Changes to a minibinder against a Clostridium BIG2 domain-containing protein

The target was a BIG2 domain-containing protein from Clostridium.

Target sequence: MDISFYSGDSRNLVISVTDENNNAINLNSATIKWVLIDNKDSAILSKEVGNGIKITNPTSGQFTISVLAQDTKNLEGNYKHMARVTTSSGESSIVLTGSINIMKSLI

Starting binder sequence: MSLSKEPFYFIHDEQDGGVSFGASNQLMKIAEEAKGEYTPEELVDEFFEQLESNGVLLPEDKKLRKKLKKELRKEAKKAIKEEKKKRQ

All structures and binding effects described here were computed, and none was measured.

1. G18Q replaced a glycine in the binder's second strand that only grazed target I3. The variant was predicted to bind better than the starting design and became the reference, the design on which further changes were made and judged. Q18 lay against target I3 and S4 and hydrogen-bonded to the S4 backbone. These contacts may have helped, but so may the removal of glycine, whose flexibility tends to destabilize strands.

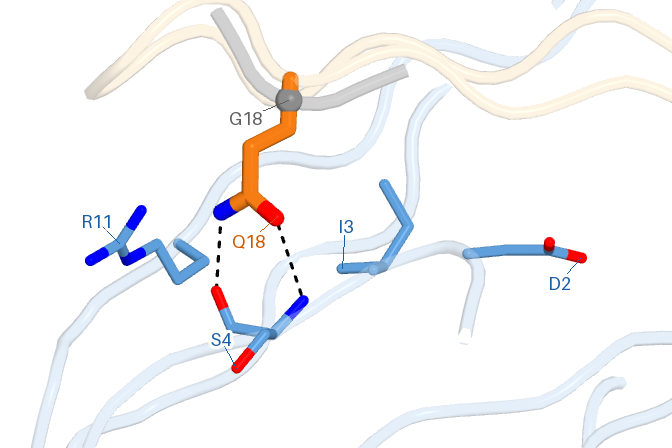
G18Q beside target D2, I3, S4 and R11, with the old side chain in gray, the new one in orange and target residues in blue. Dashes in these pictures mark polar contacts in a single prediction; the discussion ignores those that don't recur across predictions.

2. N54G removed a side chain in the second helix that touched target N22 and N23 and hydrogen-bonded to the N22 backbone. Predicted binding improved, and the change was kept. G54 retained only the backbone hydrogen bond to target A24, and some contacts elsewhere disappeared, including the backbone pairing of binder E14 with target N12. The contacts did not explain the gain; perhaps glycine allowed a more relaxed backbone against this target loop.

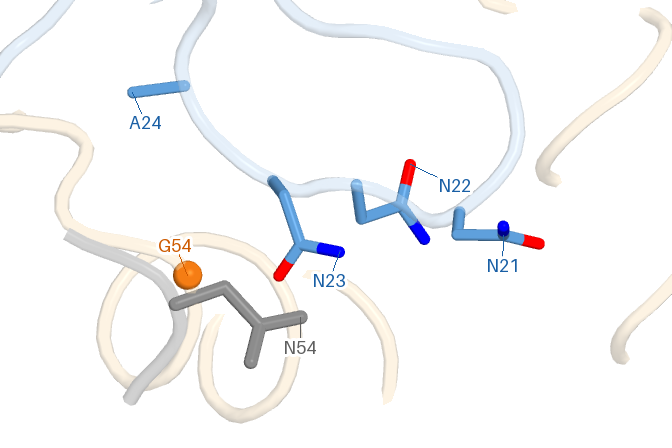
N54G with target N21, N22, N23 and A24.

3. P7S+G55Y altered two binder loops, where P7 rested on target V95 and the G55 backbone hydrogen-bonded to target S60. The result was a large predicted loss, and the reference stood. S7 only brushed target T18 and D19, while Y55 kept the bond to S60. Losing either proline's rigidity or glycine's freedom to turn could have been costly, but the two effects could not be separated.

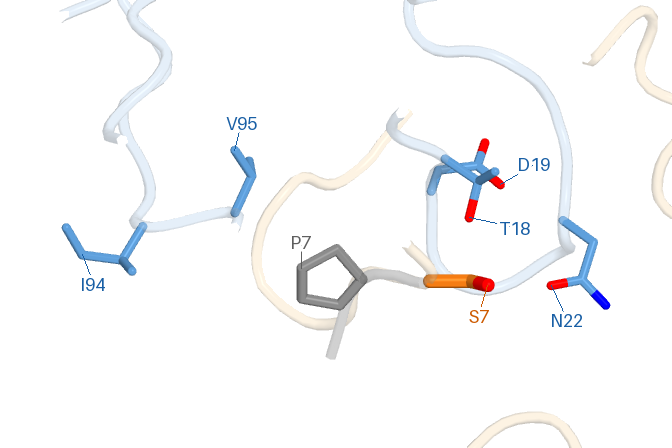
P7S with target T18, D19, N22, I94 and V95.

4. I11Y changed a first-strand residue that nestled against target I3, I15 and L96. This variant was predicted to bind worse and was dropped. Y11 touched target M1, I3 and L13 instead, and the backbone pairing of binder H12 with target V14 was lost. The larger ring probably fitted the hydrophobic patch poorly and disturbed the adjoining strand.

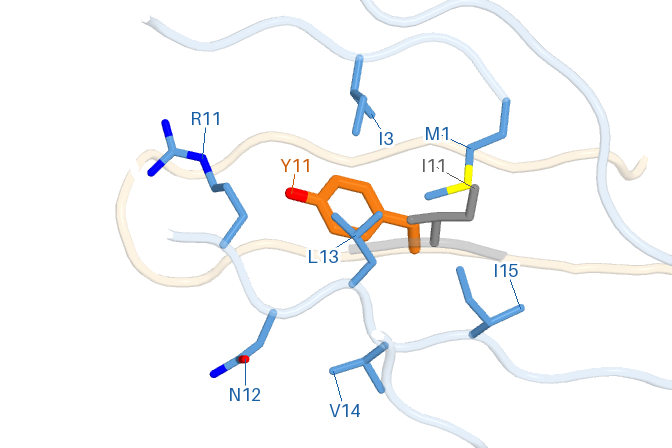
I11Y among target M1, I3 and R11 through I15.

5. Q50E introduced a negative charge in the second helix, where glutamine touched and hydrogen-bonded to target N22. Predicted binding was reduced, so Q50 stayed. Glutamate made the same contacts, which left the loss unexplained by them. One possibility was repulsion from D19 and E20, acidic residues in the same target loop.

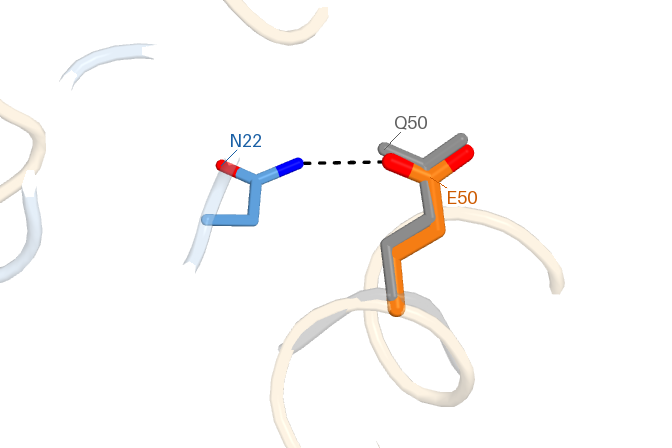
Q50E next to target N22.

6. E14D shortened a binder loop residue that had no consistent contact with the target in the reference. A predicted loss followed, and the change was set aside. D14 made only glancing contact with target N12 and V14, while its neighbor D13 no longer rested on target L13. The shorter side chain may have shifted the loop as it was arranged in this reference.

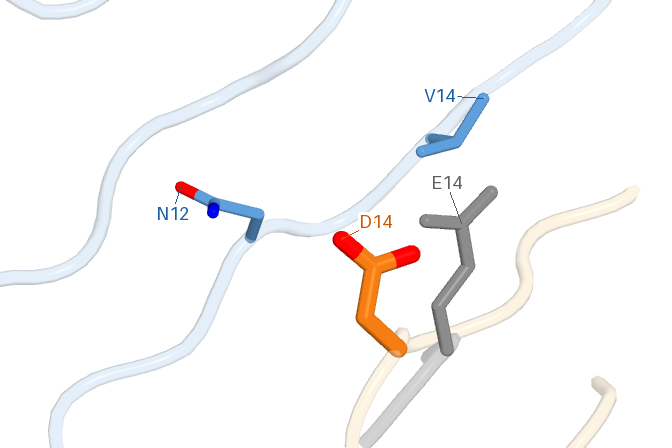
E14D with target N12 and V14.

7. G54I placed a branched hydrophobic side chain where glycine made a backbone hydrogen bond to target A24. The variant was predicted to bind far worse and was discarded. No reliable bound arrangement emerged, so its contacts could not be read. Isoleucine plausibly crowded the target loop or resisted a backbone shape available to glycine.

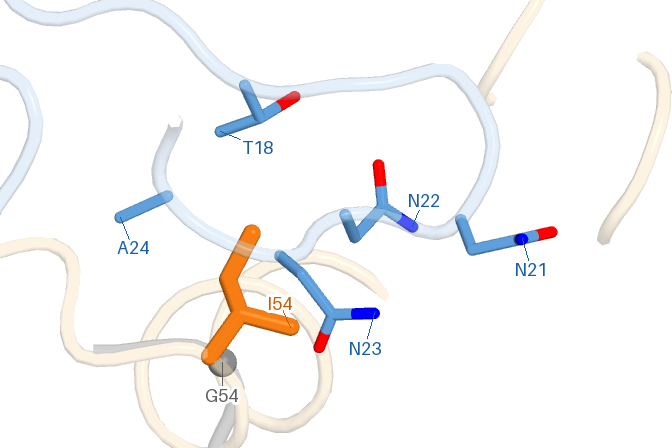
G54I, laid onto the reference's pose, with target T18 and N21 through A24.

8. G54S put a small polar side chain at the same position, whose glycine paired with the backbone of target A24. Predicted binding fell sharply, and glycine was retained. S54 touched target N23 and hydrogen-bonded to the N22 backbone, but the A24 bond was gone. With asparagine, isoleucine and serine all faring worse than glycine, the position seemed to favor having no side chain at all.

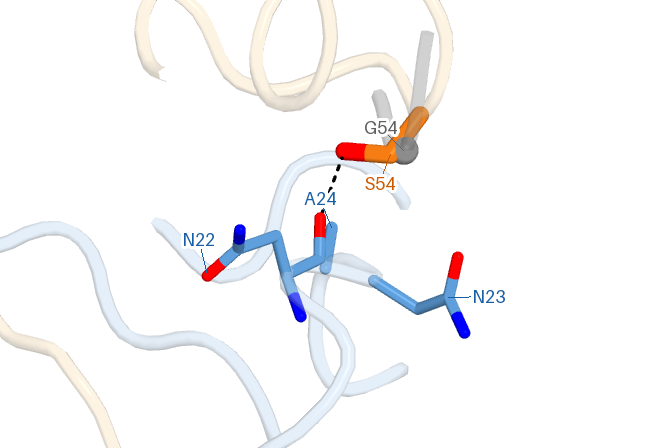
G54S beside target N22, N23 and A24.

9. F10L exchanged an aromatic side chain for an aliphatic one at a first-strand position whose backbone paired with target S16. This brought a predicted gain, and the variant became the reference. L10 kept the same pairing and added nothing, so the contacts offered no explanation. Leucine may simply have suited the binder's own structure better.

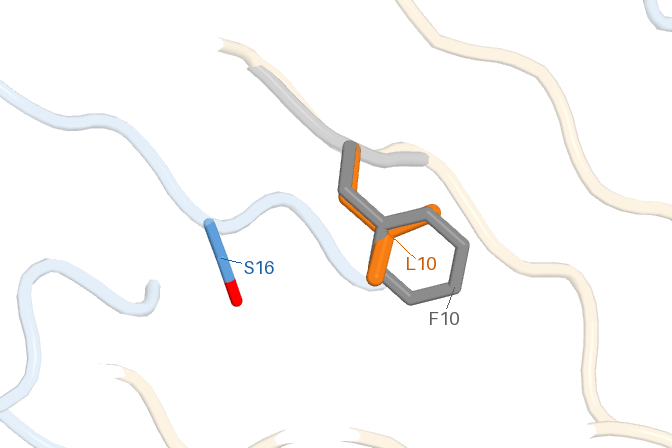
F10L opposite target S16.

10. D13W replaced a first-strand aspartate that formed a salt bridge with target R11 and touched L13. Predicted binding was greatly reduced, and the reference was kept. W13 lay against target I3 and L13, but the salt bridge vanished and binder Q18 lost its packing against target S4. Added hydrophobic contact apparently could not make up for the missing charge pair or the extra bulk.

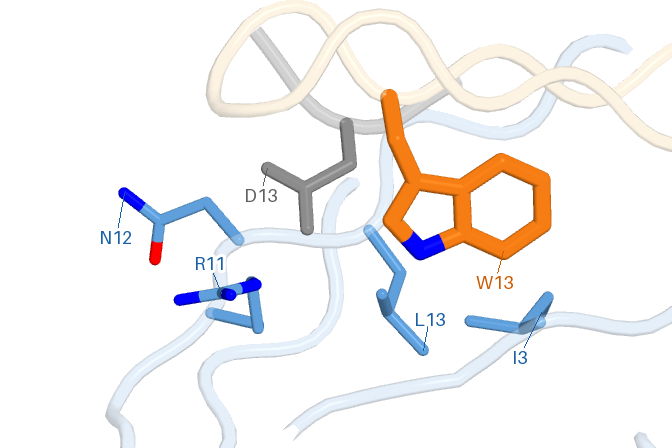
D13W with target I3, R11, N12 and L13.

11. E6P+V19I changed a loop glutamate with no lasting target contact and a second-strand valine that skimmed target M1 and I3. The variant was predicted to bind better, and both changes were carried forward. P6 settled against target I94, V95, L96 and T97, whereas I19 remained marginal. Farther along, binder E14 gained contact with target N12, and binder Q15 hydrogen-bonded to that residue's backbone. A rigid proline on a largely hydrophobic strand offered a plausible explanation, but neither change was tested alone.

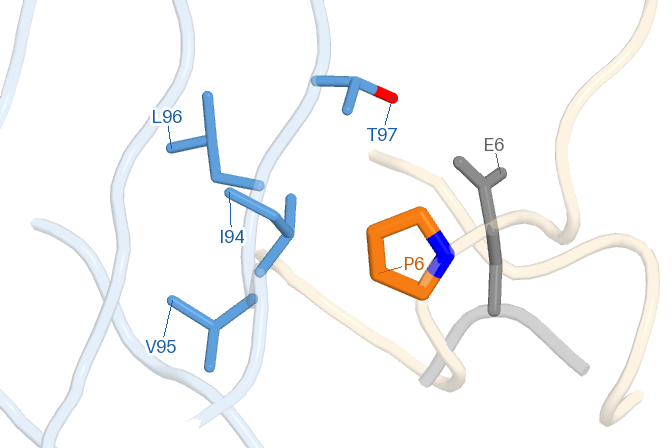
E6P alongside target I94, V95, L96 and T97.

12. Q18E put an acid in place of the glutamine that lay against target I3 and S4 and hydrogen-bonded to the S4 backbone. Predicted binding was essentially unchanged, and Q18 stayed. E18 kept only a faint contact with target I3. The S4 contacts therefore seemed dispensable, suggesting that the earlier gain here owed more to replacing glycine in a strand.

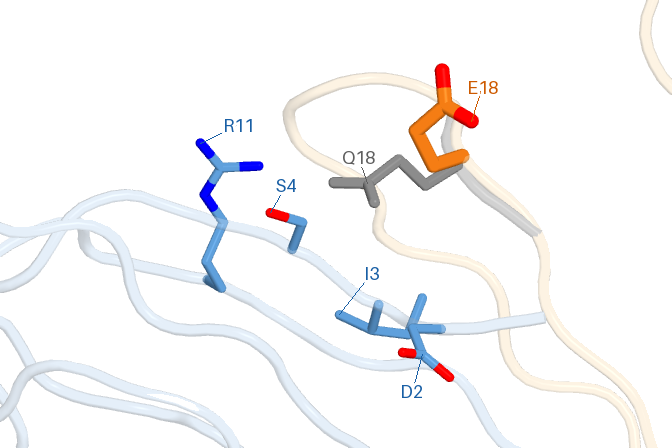
Q18E with target D2, I3, S4 and R11.

13. Q18L+S20I made two second-strand positions hydrophobic. Q18 had contacted target I3 and S4, while S20 had touched target M1 and I3 and hydrogen-bonded to the M1 backbone. The pair gave a large predicted loss and was dropped. L18 scarcely reached target I3, I20 kept the packing without the hydrogen bond, and binder P6 came away from target I94, V95 and L96. Losing the serine hydroxyl may have mattered, although its effect was not isolated.

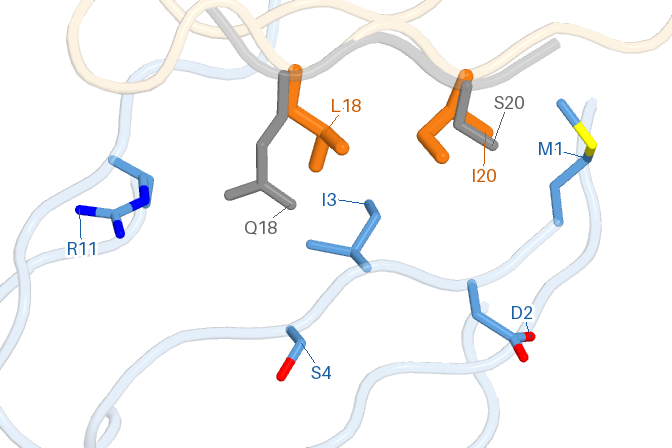
Q18L+S20I with target M1 through S4 and R11.

14. F8L removed a first-strand aromatic ring from a residue that leaned on target T18 and paired with its backbone. The variant was predicted to bind much worse, so F8 remained. L8 preserved both kinds of contact, yet binder P6 left target I94, V95 and L96, and binder M1 and L3 moved against target I25. The ring may have held the binder's N-terminal segment in position, a role its direct contacts would not reveal.

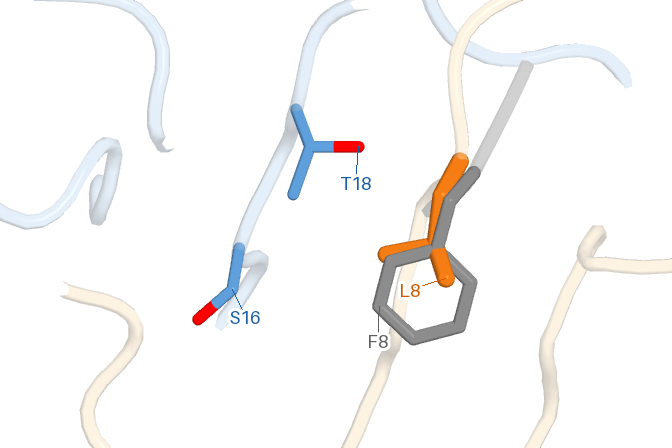
F8L near target S16 and T18.

15. F8L+F47W combined the same change opposite target T18 with a larger ring in the second helix, where F47 touched target N22. Predicted binding dropped steeply, and neither change was kept. W47 hydrogen-bonded to target N22, L8 retained only its backbone pairing, and binder P6 again lost target I94, V95 and L96. F8L alone could have accounted for the loss, and tryptophan did not rescue it.

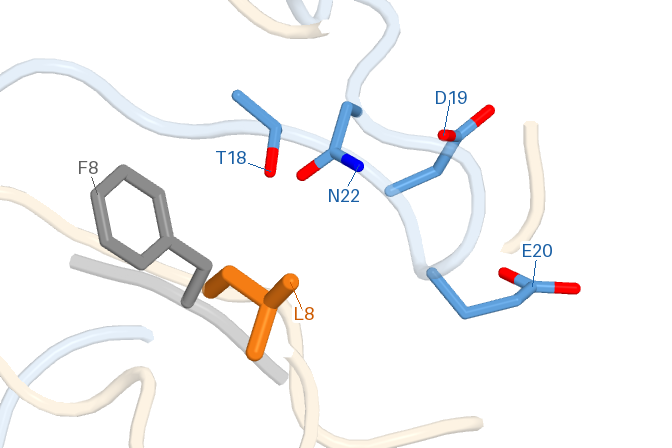
F8L with target T18, D19, E20 and N22.

16. E14D was tried on the newer reference, in which E14 paired with the backbone of target N12 and touched N12 and V14. Predicted binding stayed about the same, and E14 was retained. D14 kept the pairing but not the packing, and binder Q15 lost its hydrogen bond to target N12. The backbone pairing, absent when this change was first tried, may have made side-chain length less important.

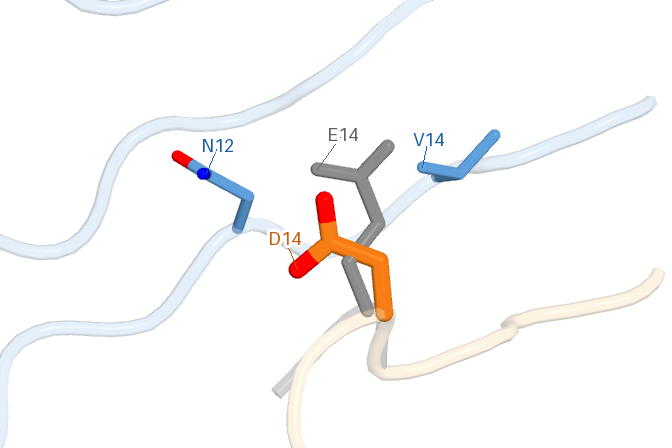
E14D beside target N12 and V14.

17. E71K reversed the charge of a third-helix residue that rested on target M1. There was no clear predicted gain or loss, and the reference stood. K71 touched target M1 as well, suggesting that this contact relied on the side chain's hydrocarbon portion more than on its charge.

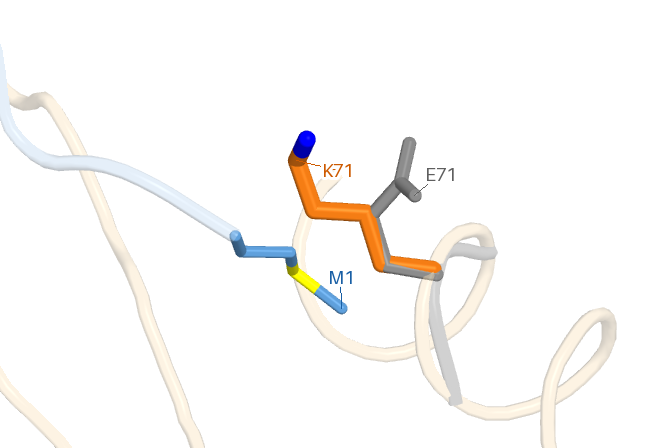
E71K next to target M1.

The best design overall was variant 11, which carried E6P+F10L+G18Q+V19I+N54G. It was predicted to bind far better than the starting design, and its interface was modelled with confidence.

Final binder sequence: MSLSKPPFYLIHDEQDGQISFGASNQLMKIAEEAKGEYTPEELVDEFFEQLESGGVLLPEDKKLRKKLKKELRKEAKKAIKEEKKKRQ

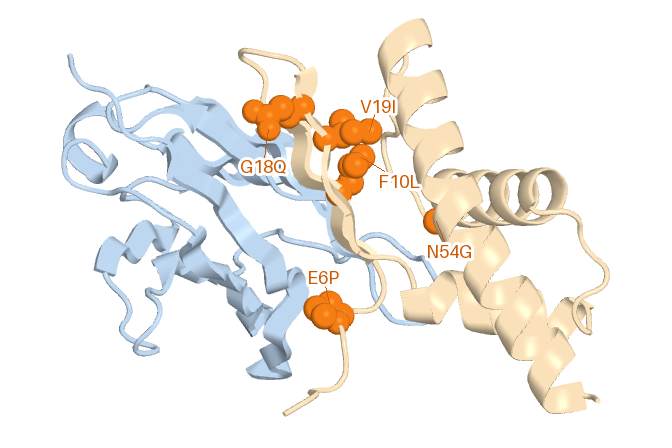
The whole final complex, with the target in pale blue, the binder in pale orange and the side chains that differ from the start as orange spheres.

The predictions favored a binder that paired its backbone with an exposed target strand, with binder positions 8, 10, 12 and 14 facing target T18, S16, V14 and N12. Side chains still mattered along this stretch of the binder: phenylalanine was preferred to leucine at 8, leucine to phenylalanine at 10, and isoleucine to tyrosine at 11, against target I3, I15 and L96. The acidic binder residues D13 and D16 met target R11. On either side, binder P6 covered target I94 through T97 and the small polar S20 bonded to the target M1 backbone, though neither position was tested alone.

At the target loop around N22 and A24, the predictions favored glycine at binder position 54 and neutral glutamine at 50. Binder position 18 accepted glutamine or glutamate in place of glycine, and 71 accepted either charge. The changes to avoid, by these predictions, were a side chain at 54, an acid at 50, bulky aromatics at 11 or 13, loss of the ring at 8, and the pairs P7S+G55Y and Q18L+S20I.